Client: The target is a bacterial DUF4258 domain-containing protein: MINKYRQHAIKRMFERGITEFDIDLALSNGRVIEDYPNDYPLPSCLWLGYIGSRPIHIVFSDNHSFGERIIITVYEPNPTQWSEGFTTRVTS

The starting nanobody is: QVQLVESGGGLVQAGGSLRLSCAASGFTFDDYIEGWYRQAPGKEREFVAAIETVDGSTYYADSVKGRFTISRDNAKNTVYLQMNSLKPEDTAVYYCAVGGYEGGITSFENGYWGQGTQVTVSS

Modelled complex:
Amino acid sequence: MINKYRQHAIKRMFERGITEFDIDLALSNGRVIEDYPNDYPLPSCLWLGYIGSRPIHIVFSDNHSFGERIIITVYEPNPTQWSEGFTTRVTS
Amino acid sequence: QVQLVESGGGLVQAGGSLRLSCAASGFTFDDYIEGWYRQAPGKEREFVAAIETVDGSTYYADSVKGRFTISRDNAKNTVYLQMNSLKPEDTAVYYCAVGGYEGGITSFENGYWGQGTQVTVSS
């Protein structure tokens, strides 16, 4: 599986100081916390992972036909929007 | 608040054309994906086309490739769907949608949606 990055993800990674190595690390030590089976062009999911102690959310789609993981966006979850260790959306 | 307002729907004969517009307001995001879904009576909502604001990349459902064109006017914050060579099976309510790639908006499904505009293609 090879990571491919949408331009939006590249822009956010640059803005937030997140490298491709950091993405690989965060994907090695986390789990899916939401599934989006009706997202397009391909189904996607929200992943919670970590860079050291820093929580990172990654939205990605797996394109199994080409052996590719498409990284759609990356951000550090805000505790005002996410609770329970950044797994659950805060409803206001 | 975020608002999406569709326009341009109507009745058209097969082979004809329509141009749908979606005016968006109230966003605080500088990058997002904006697109069109459609739903015919008794069917699930299906993807039609989308455009990314960051670089203008476009995506189309196979059923509309070569007939529909999505475009964006950044100055007006408006997305257009040019629909050519219309067929009766294109008859549906067309919805404008925005997926913002942050916070609570991580997919089209949890994004913002318009109220829809009817397109009817007669044979």

Consultant: All structures and binding effects here are computed, and only experiments could confirm them.

Client: The first trial is V54→L, numbering straight along the chain. What happens?

Consultant: Predicted binding is essentially unchanged. The binder's V54, in CDR2, rests against the target's helical residues Q7 and H8. Leucine keeps Q7 but loses H8, so the longer side chain seems to offer nothing extra. The starting sequence remains the working design.

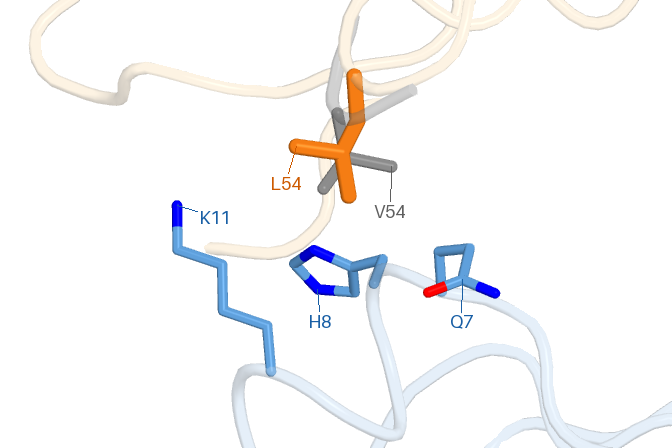
V54→L beside target Q7, H8 and K11, with the old side chain gray, the new one orange and target residues blue. In every panel, a dashed line is a polar contact in that particular model; the text counts only contacts that most of the models share.

Client: What about E109→Y in CDR3?

Consultant: It is predicted to strengthen binding. Glutamate hydrogen-bonds to the target's N38, whereas tyrosine lies against target R89, plausibly because a flat ring suits arginine. The nanobody also repositions: its S57 and Y59 gain hydrogen bonds to target R6, and its Y60 backbone to target Y40. Other links go, including the salt bridge from binder E102 to target R12, so the benefit may reflect the whole rearrangement. This becomes the working design.

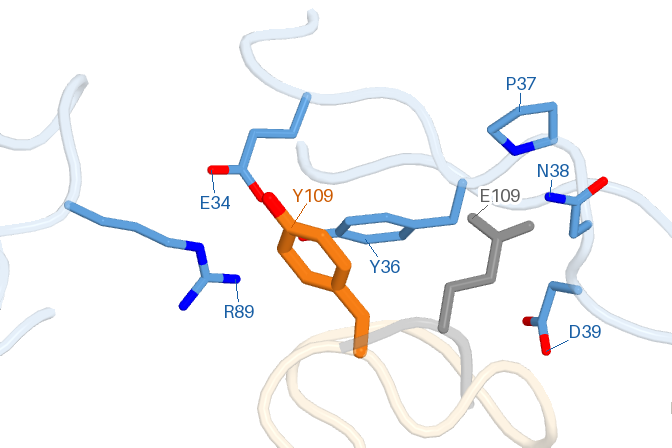
E109→Y with target Y36, N38, D39 and R89.

Client: On that background, how does Y59→D do?

Consultant: It is a large predicted loss, and the model cannot place the nanobody reliably. In CDR2, Y59 hydrogen-bonds to target R6 and leans on P41. Aspartate could attract arginine in principle, but probably lacks the reach and ring surface needed here. Tyrosine stays.

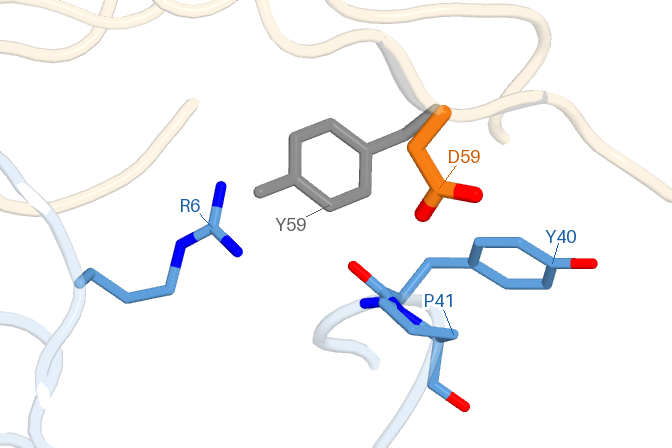
Y59→D laid onto the earlier pose, with target R6, Y40 and P41.

Client: And G103→N in CDR3?

Consultant: That variant is much less likely to bind, by the model. Glycine only grazes target Y36, D39 and S44. Asparagine meets target Y75 and hydrogen-bonds to Q81 and W82, but the binder moves and its S57 and Y59 release target R6. The new bonds apparently cannot make up for the displaced arrangement, so glycine is kept.

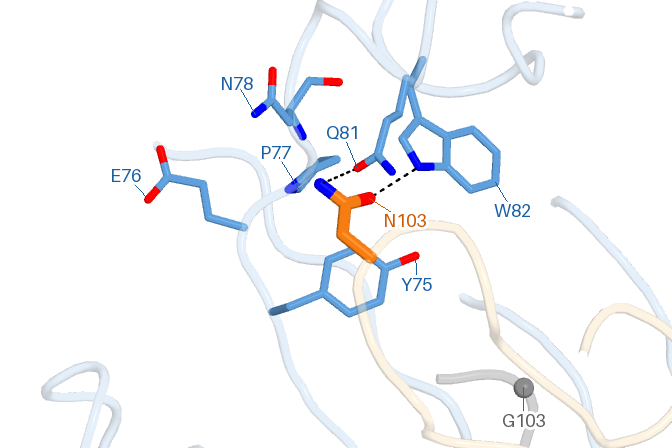
G103→N near target Y75, Q81 and W82, with the old binder laid onto the new pose.

Client: What does D30→L do in CDR1?

Consultant: The predicted effect is negative. D30 forms salt bridges with K11 and R12 on the target's helix, although it also sits near the like-charged E15. Leucine removes that repulsion but gives up the bridges and hardly reaches the surface. The attraction seems to matter more, and D30 stays.

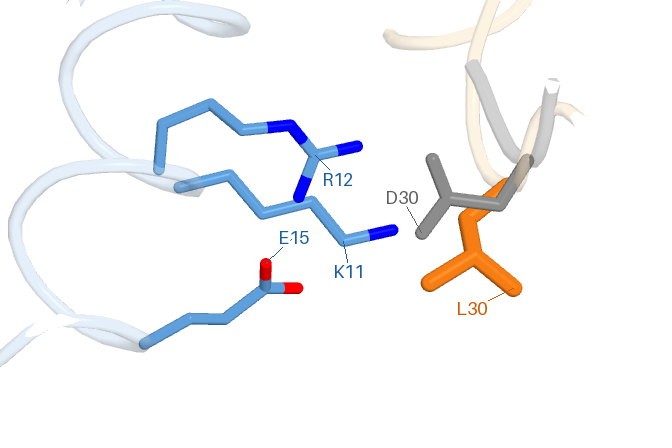
D30→L facing target K11, R12 and E15.

Client: How about T106→F in CDR3?

Consultant: It is predicted to diminish binding. T106 hydrogen-bonds to target D39 and the backbone of Y40, and nestles against Y40 too. Phenylalanine has no hydroxyl and merely brushes D39, while the binder shifts and its D30 loses the bridge to target K11. This loop appears to suit a small polar partner, so threonine remains.

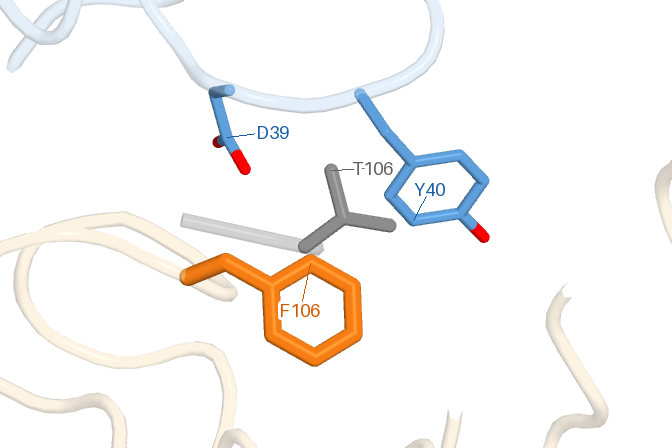
T106→F beside target D39 and Y40.

Client: And its neighbour, I105→P?

Consultant: This is a predicted loss. I105 touches target I72 and makes a backbone hydrogen bond to D39. Proline contacts target Y36 instead, with the nanobody sitting differently. Its constrained backbone and missing amide hydrogen may both disturb this stretch of CDR3. The mutation is dropped.

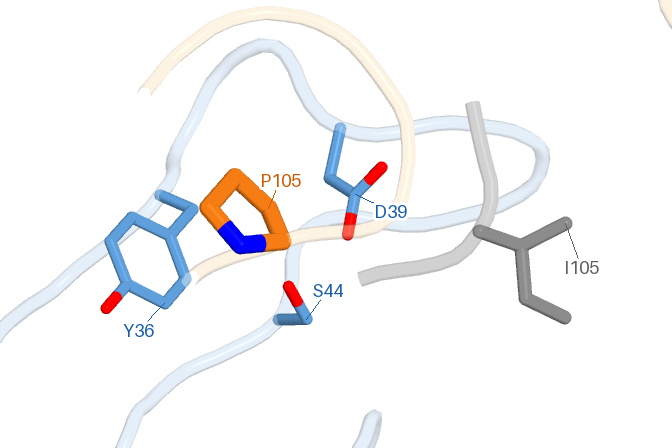
I105→P near target Y36, D39 and S44, with the old binder laid onto the new pose.

Client: What if the trial is D30→E?

Consultant: The predicted effect is neutral. Glutamate retains the salt bridge to target K11, loses the one to R12 and still lies near E15. Taken with the leucine result, this suggests that negative charge matters more than exact length. The working design keeps aspartate.

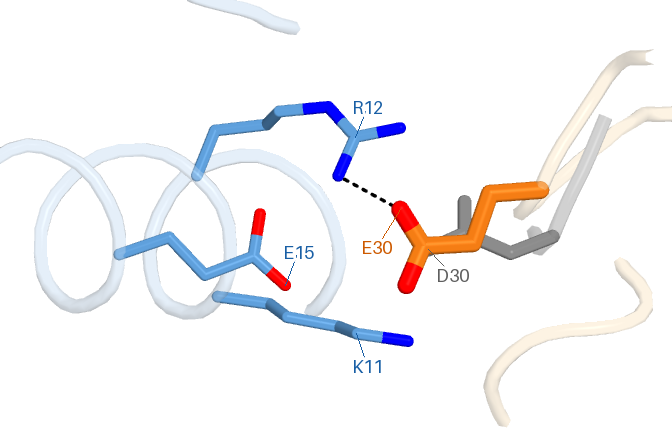
D30→E with target K11, R12 and E15.

Client: How does E102→P fare in CDR3?

Consultant: It is predicted to weaken binding sharply, and no dependable complex emerges. E102 forms a salt bridge with target R89 and a backbone hydrogen bond to Y36. Proline removes the charge and restricts the backbone, and this trial cannot separate those effects. Glutamate is retained.

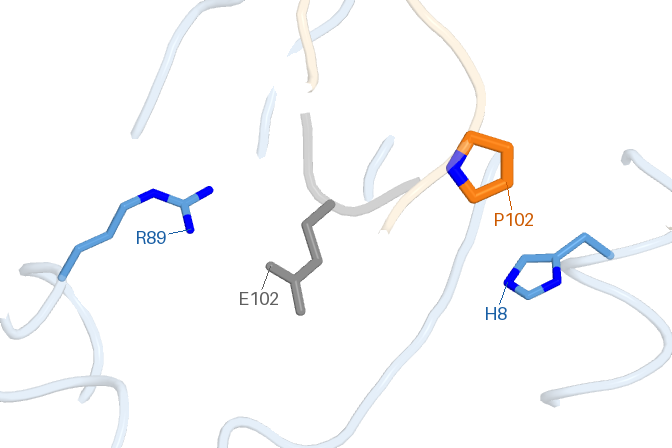
E102→P laid onto the earlier pose, with target H8 and R89.

Client: What about Y101→F, also in CDR3?

Consultant: The variant is less likely to bind, by the model. Both rings sit against target H8, I72 and T73, so the direct contacts don't explain the difference. Elsewhere, binder D31 loses its close fit with target K11, and binder V54 with Q7. The hydroxyl may help position the nanobody, and Y101 stays.

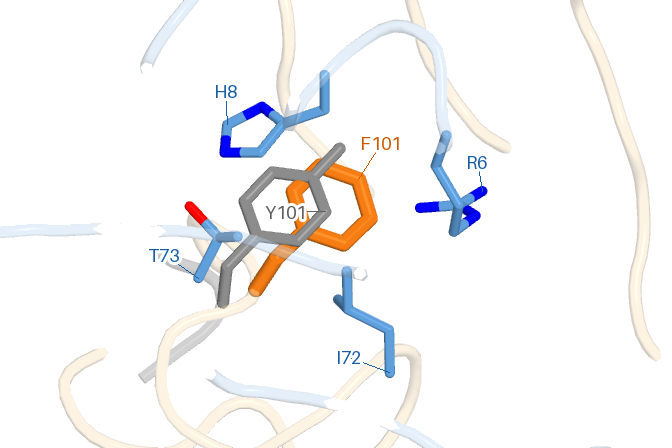
Y101→F among target R6, H8, I72 and T73.

Client: And G104→N in the same loop?

Consultant: The predicted effect is negative. Glycine lightly skims target Y36, D39, S44, V59 and I72. Asparagine finds no lasting partner, and binder S57 and Y59 lose their hydrogen bonds to target R6. A side chain here may keep the loop from settling into place, so glycine remains.

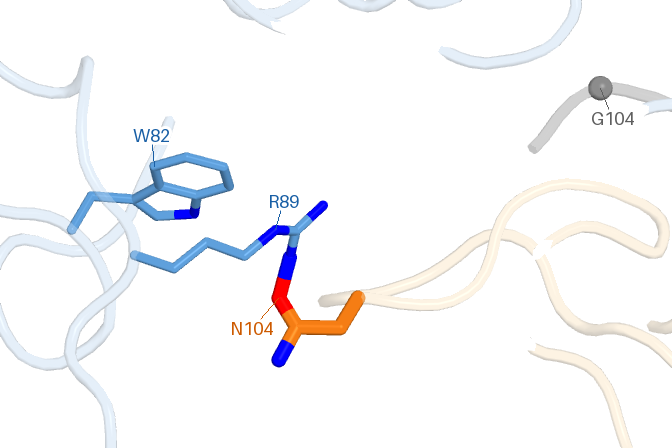
G104→N near target W82 and R89, with the old binder laid onto the new pose.

Client: What happens with S57→L in CDR2?

Consultant: It is predicted to weaken binding. Serine hydrogen-bonds to target R6, which leucine's hydrocarbon side chain cannot do, and only a faint contact survives. Binder E102 also loses its bridge to target R89. R6 seems to prefer a polar neighbour here, and serine is kept.

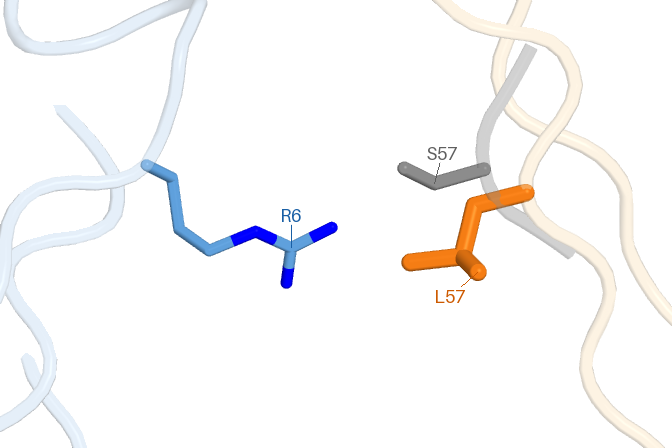
S57→L next to target R6.

Client: How about S107→Y in CDR3?

Consultant: That brings a large predicted loss, with the nanobody's placement left uncertain. S107 hydrogen-bonds to target D39 through its backbone. Tyrosine has the same backbone atoms, so its bulk may be what prevents the close approach. The working design is unchanged.

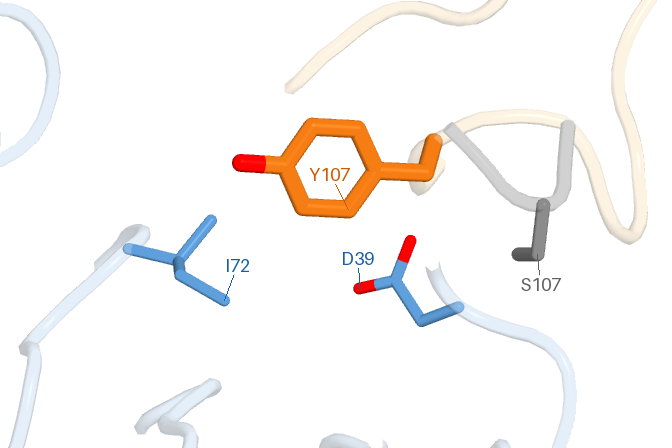
S107→Y laid onto the earlier pose, with target D39 and I72.

Client: And E52→D in CDR2?

Consultant: Predicted binding stays about level. The shorter acid preserves the salt bridge to target R6. Binder S57 loses its hydrogen bond to R6, and the backbones of binder Y60 and D62 lose theirs to target Y40, without evident cost. With no advantage to aspartate, E52 stays.

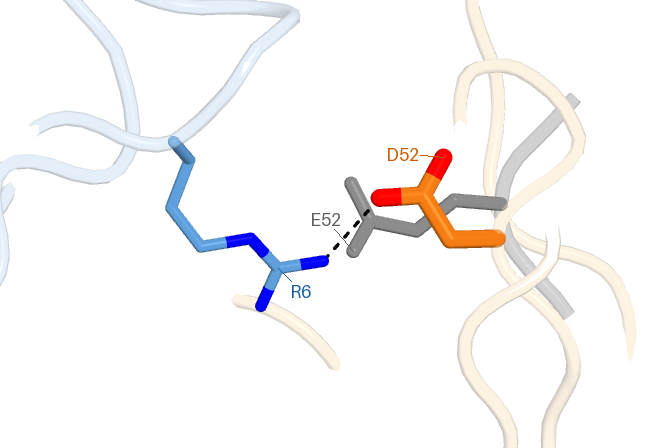
E52→D beside target R6.

Client: What does E102→K do?

Consultant: The variant is far less likely to bind, by the model, which finds no convincing way to dock it. Lysine puts a positive charge where glutamate pairs with target R89, so repulsion is plausible. Both this and proline remove the acid, though each introduces its own possible problem. E102 remains.

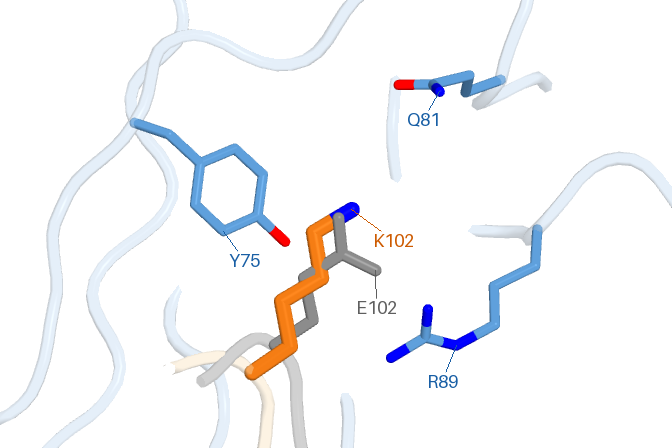
E102→K with target Y75, Q81 and R89.

Client: How does G104→Y turn out?

Consultant: The predicted effect is strongly negative. Where glycine makes only glancing contacts, tyrosine presses against target R6, P41, S61, I70 and I72. However, the nanobody is displaced, breaking salt bridges from its E52 to target R6 and its D31 to target K11. As with asparagine, the original arrangement seems to lack room for a side chain. Glycine stays.

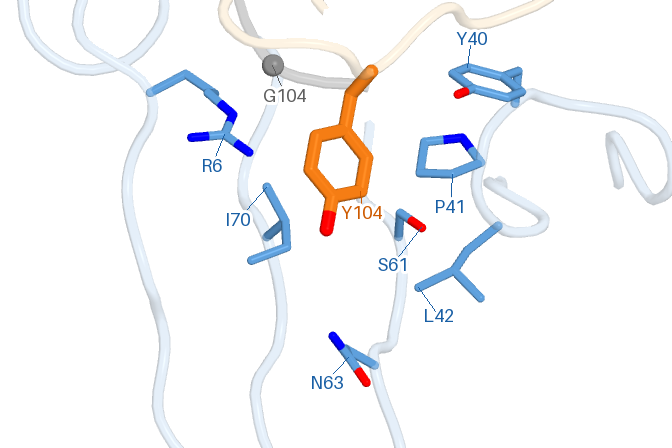
G104→Y near target R6, P41, S61 and I70, with the old binder laid onto the new pose.

Client: What about E52→I?

Consultant: It is predicted to diminish binding greatly, leaving no trustworthy arrangement to inspect. Isoleucine cannot form glutamate's salt bridge with target R6. Since aspartate keeps that bridge and is tolerated, negative charge looks like the requirement here. The mutation is set aside.

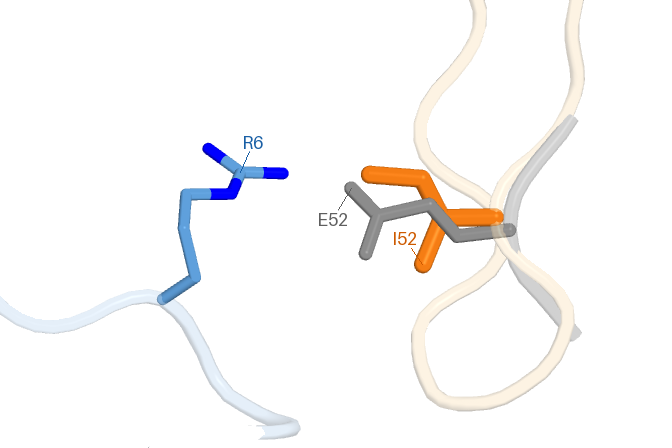
E52→I laid onto the earlier pose, with target R6.

Client: And Y101→M?

Consultant: This is a large predicted loss, and the modelled complex is unreliable. Flexible methionine replaces the ring lying against target H8, I72 and T73. Phenylalanine costs less, which suggests that aromatic shape does much of the work and the hydroxyl adds to it. Tyrosine is kept.

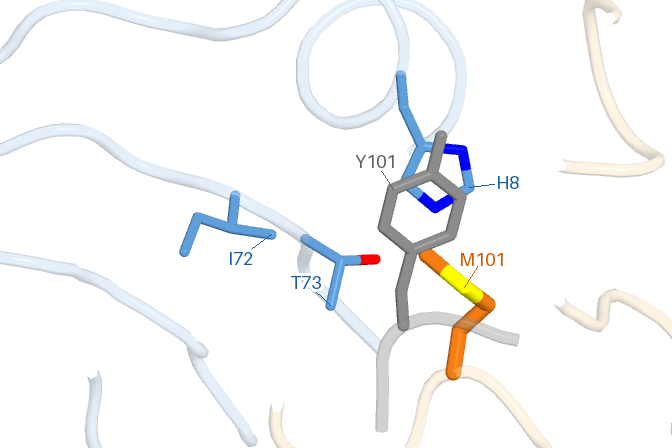
Y101→M with target H8, I72 and T73.

Client: How does G100→T in CDR3 fare?

Consultant: It is predicted to boost binding. Glycine has no persistent contact with the target, and threonine only just reaches H8, too little to explain the result. Binder N110 now rests against target R89, while binder E102 loses its salt bridge there and binder D31 its close fit with target K11. Threonine may steady the loop by limiting backbone freedom. It joins the working design.

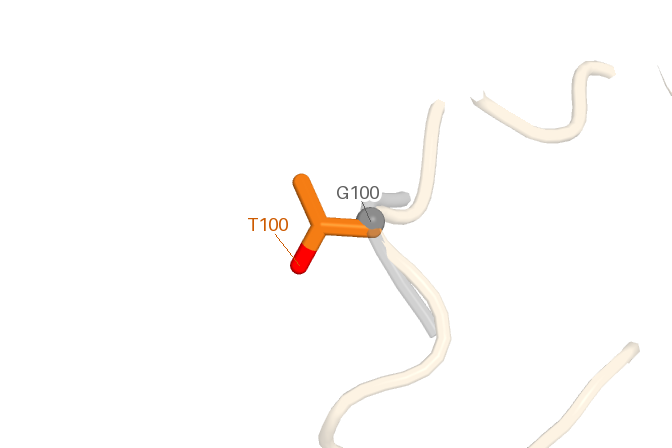
G100→T, with no target residue close enough to be drawn.

Client: Which design is best overall?

Consultant: The one carrying E109→Y + G100→T. By the model it is much more likely to bind than the starting nanobody, although confidence in its interface is only moderate.

Its sequence is: QVQLVESGGGLVQAGGSLRLSCAASGFTFDDYIEGWYRQAPGKEREFVAAIETVDGSTYYADSVKGRFTISRDNAKNTVYLQMNSLKPEDTAVYYCAVGTYEGGITSFYNGYWGQGTQVTVSS

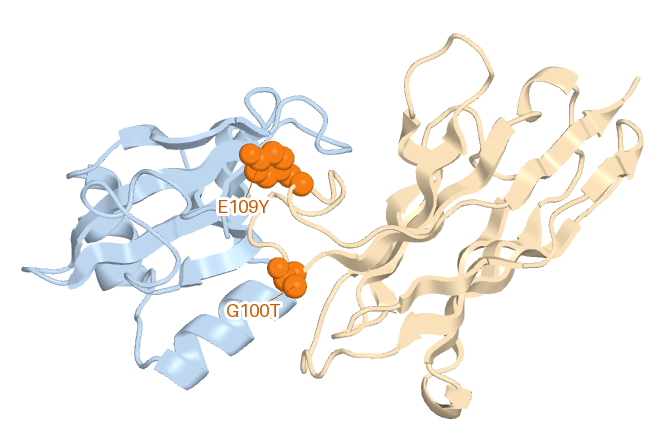
The final complex, with the target pale blue, the binder pale orange and side chains that differ from the start as orange spheres.

Client: What does this target want from a binder?

Consultant: The predictions favor acids opposite its basic residues: aspartate or glutamate at binder position 52 for target R6, and at position 30 for the K11 and R12 patch, which binder D31 also engages. R6 additionally takes hydrogen bonds from the binder's S57 and Y59.

In CDR3, they favor tyrosine at 101 against target H8, I72 and T73, tyrosine at 109 against target Y36 and R89, and threonine at 100. Glutamate at 102 outperforms lysine and proline, though its salt bridge is absent from the final design. Binder I105, T106 and S107 hold the target's D39 loop, largely through backbone hydrogen bonds, with small polar side chains preferred at 106 and 107.

They disfavor replacing the binder's glycines at 103 and 104, proline at 102 or 105, bulky rings at 106 or 107, and hydrophobic substitutes at 30, 52 or 57. Extra local contacts bring no predicted benefit when they pull the nanobody away from target R6.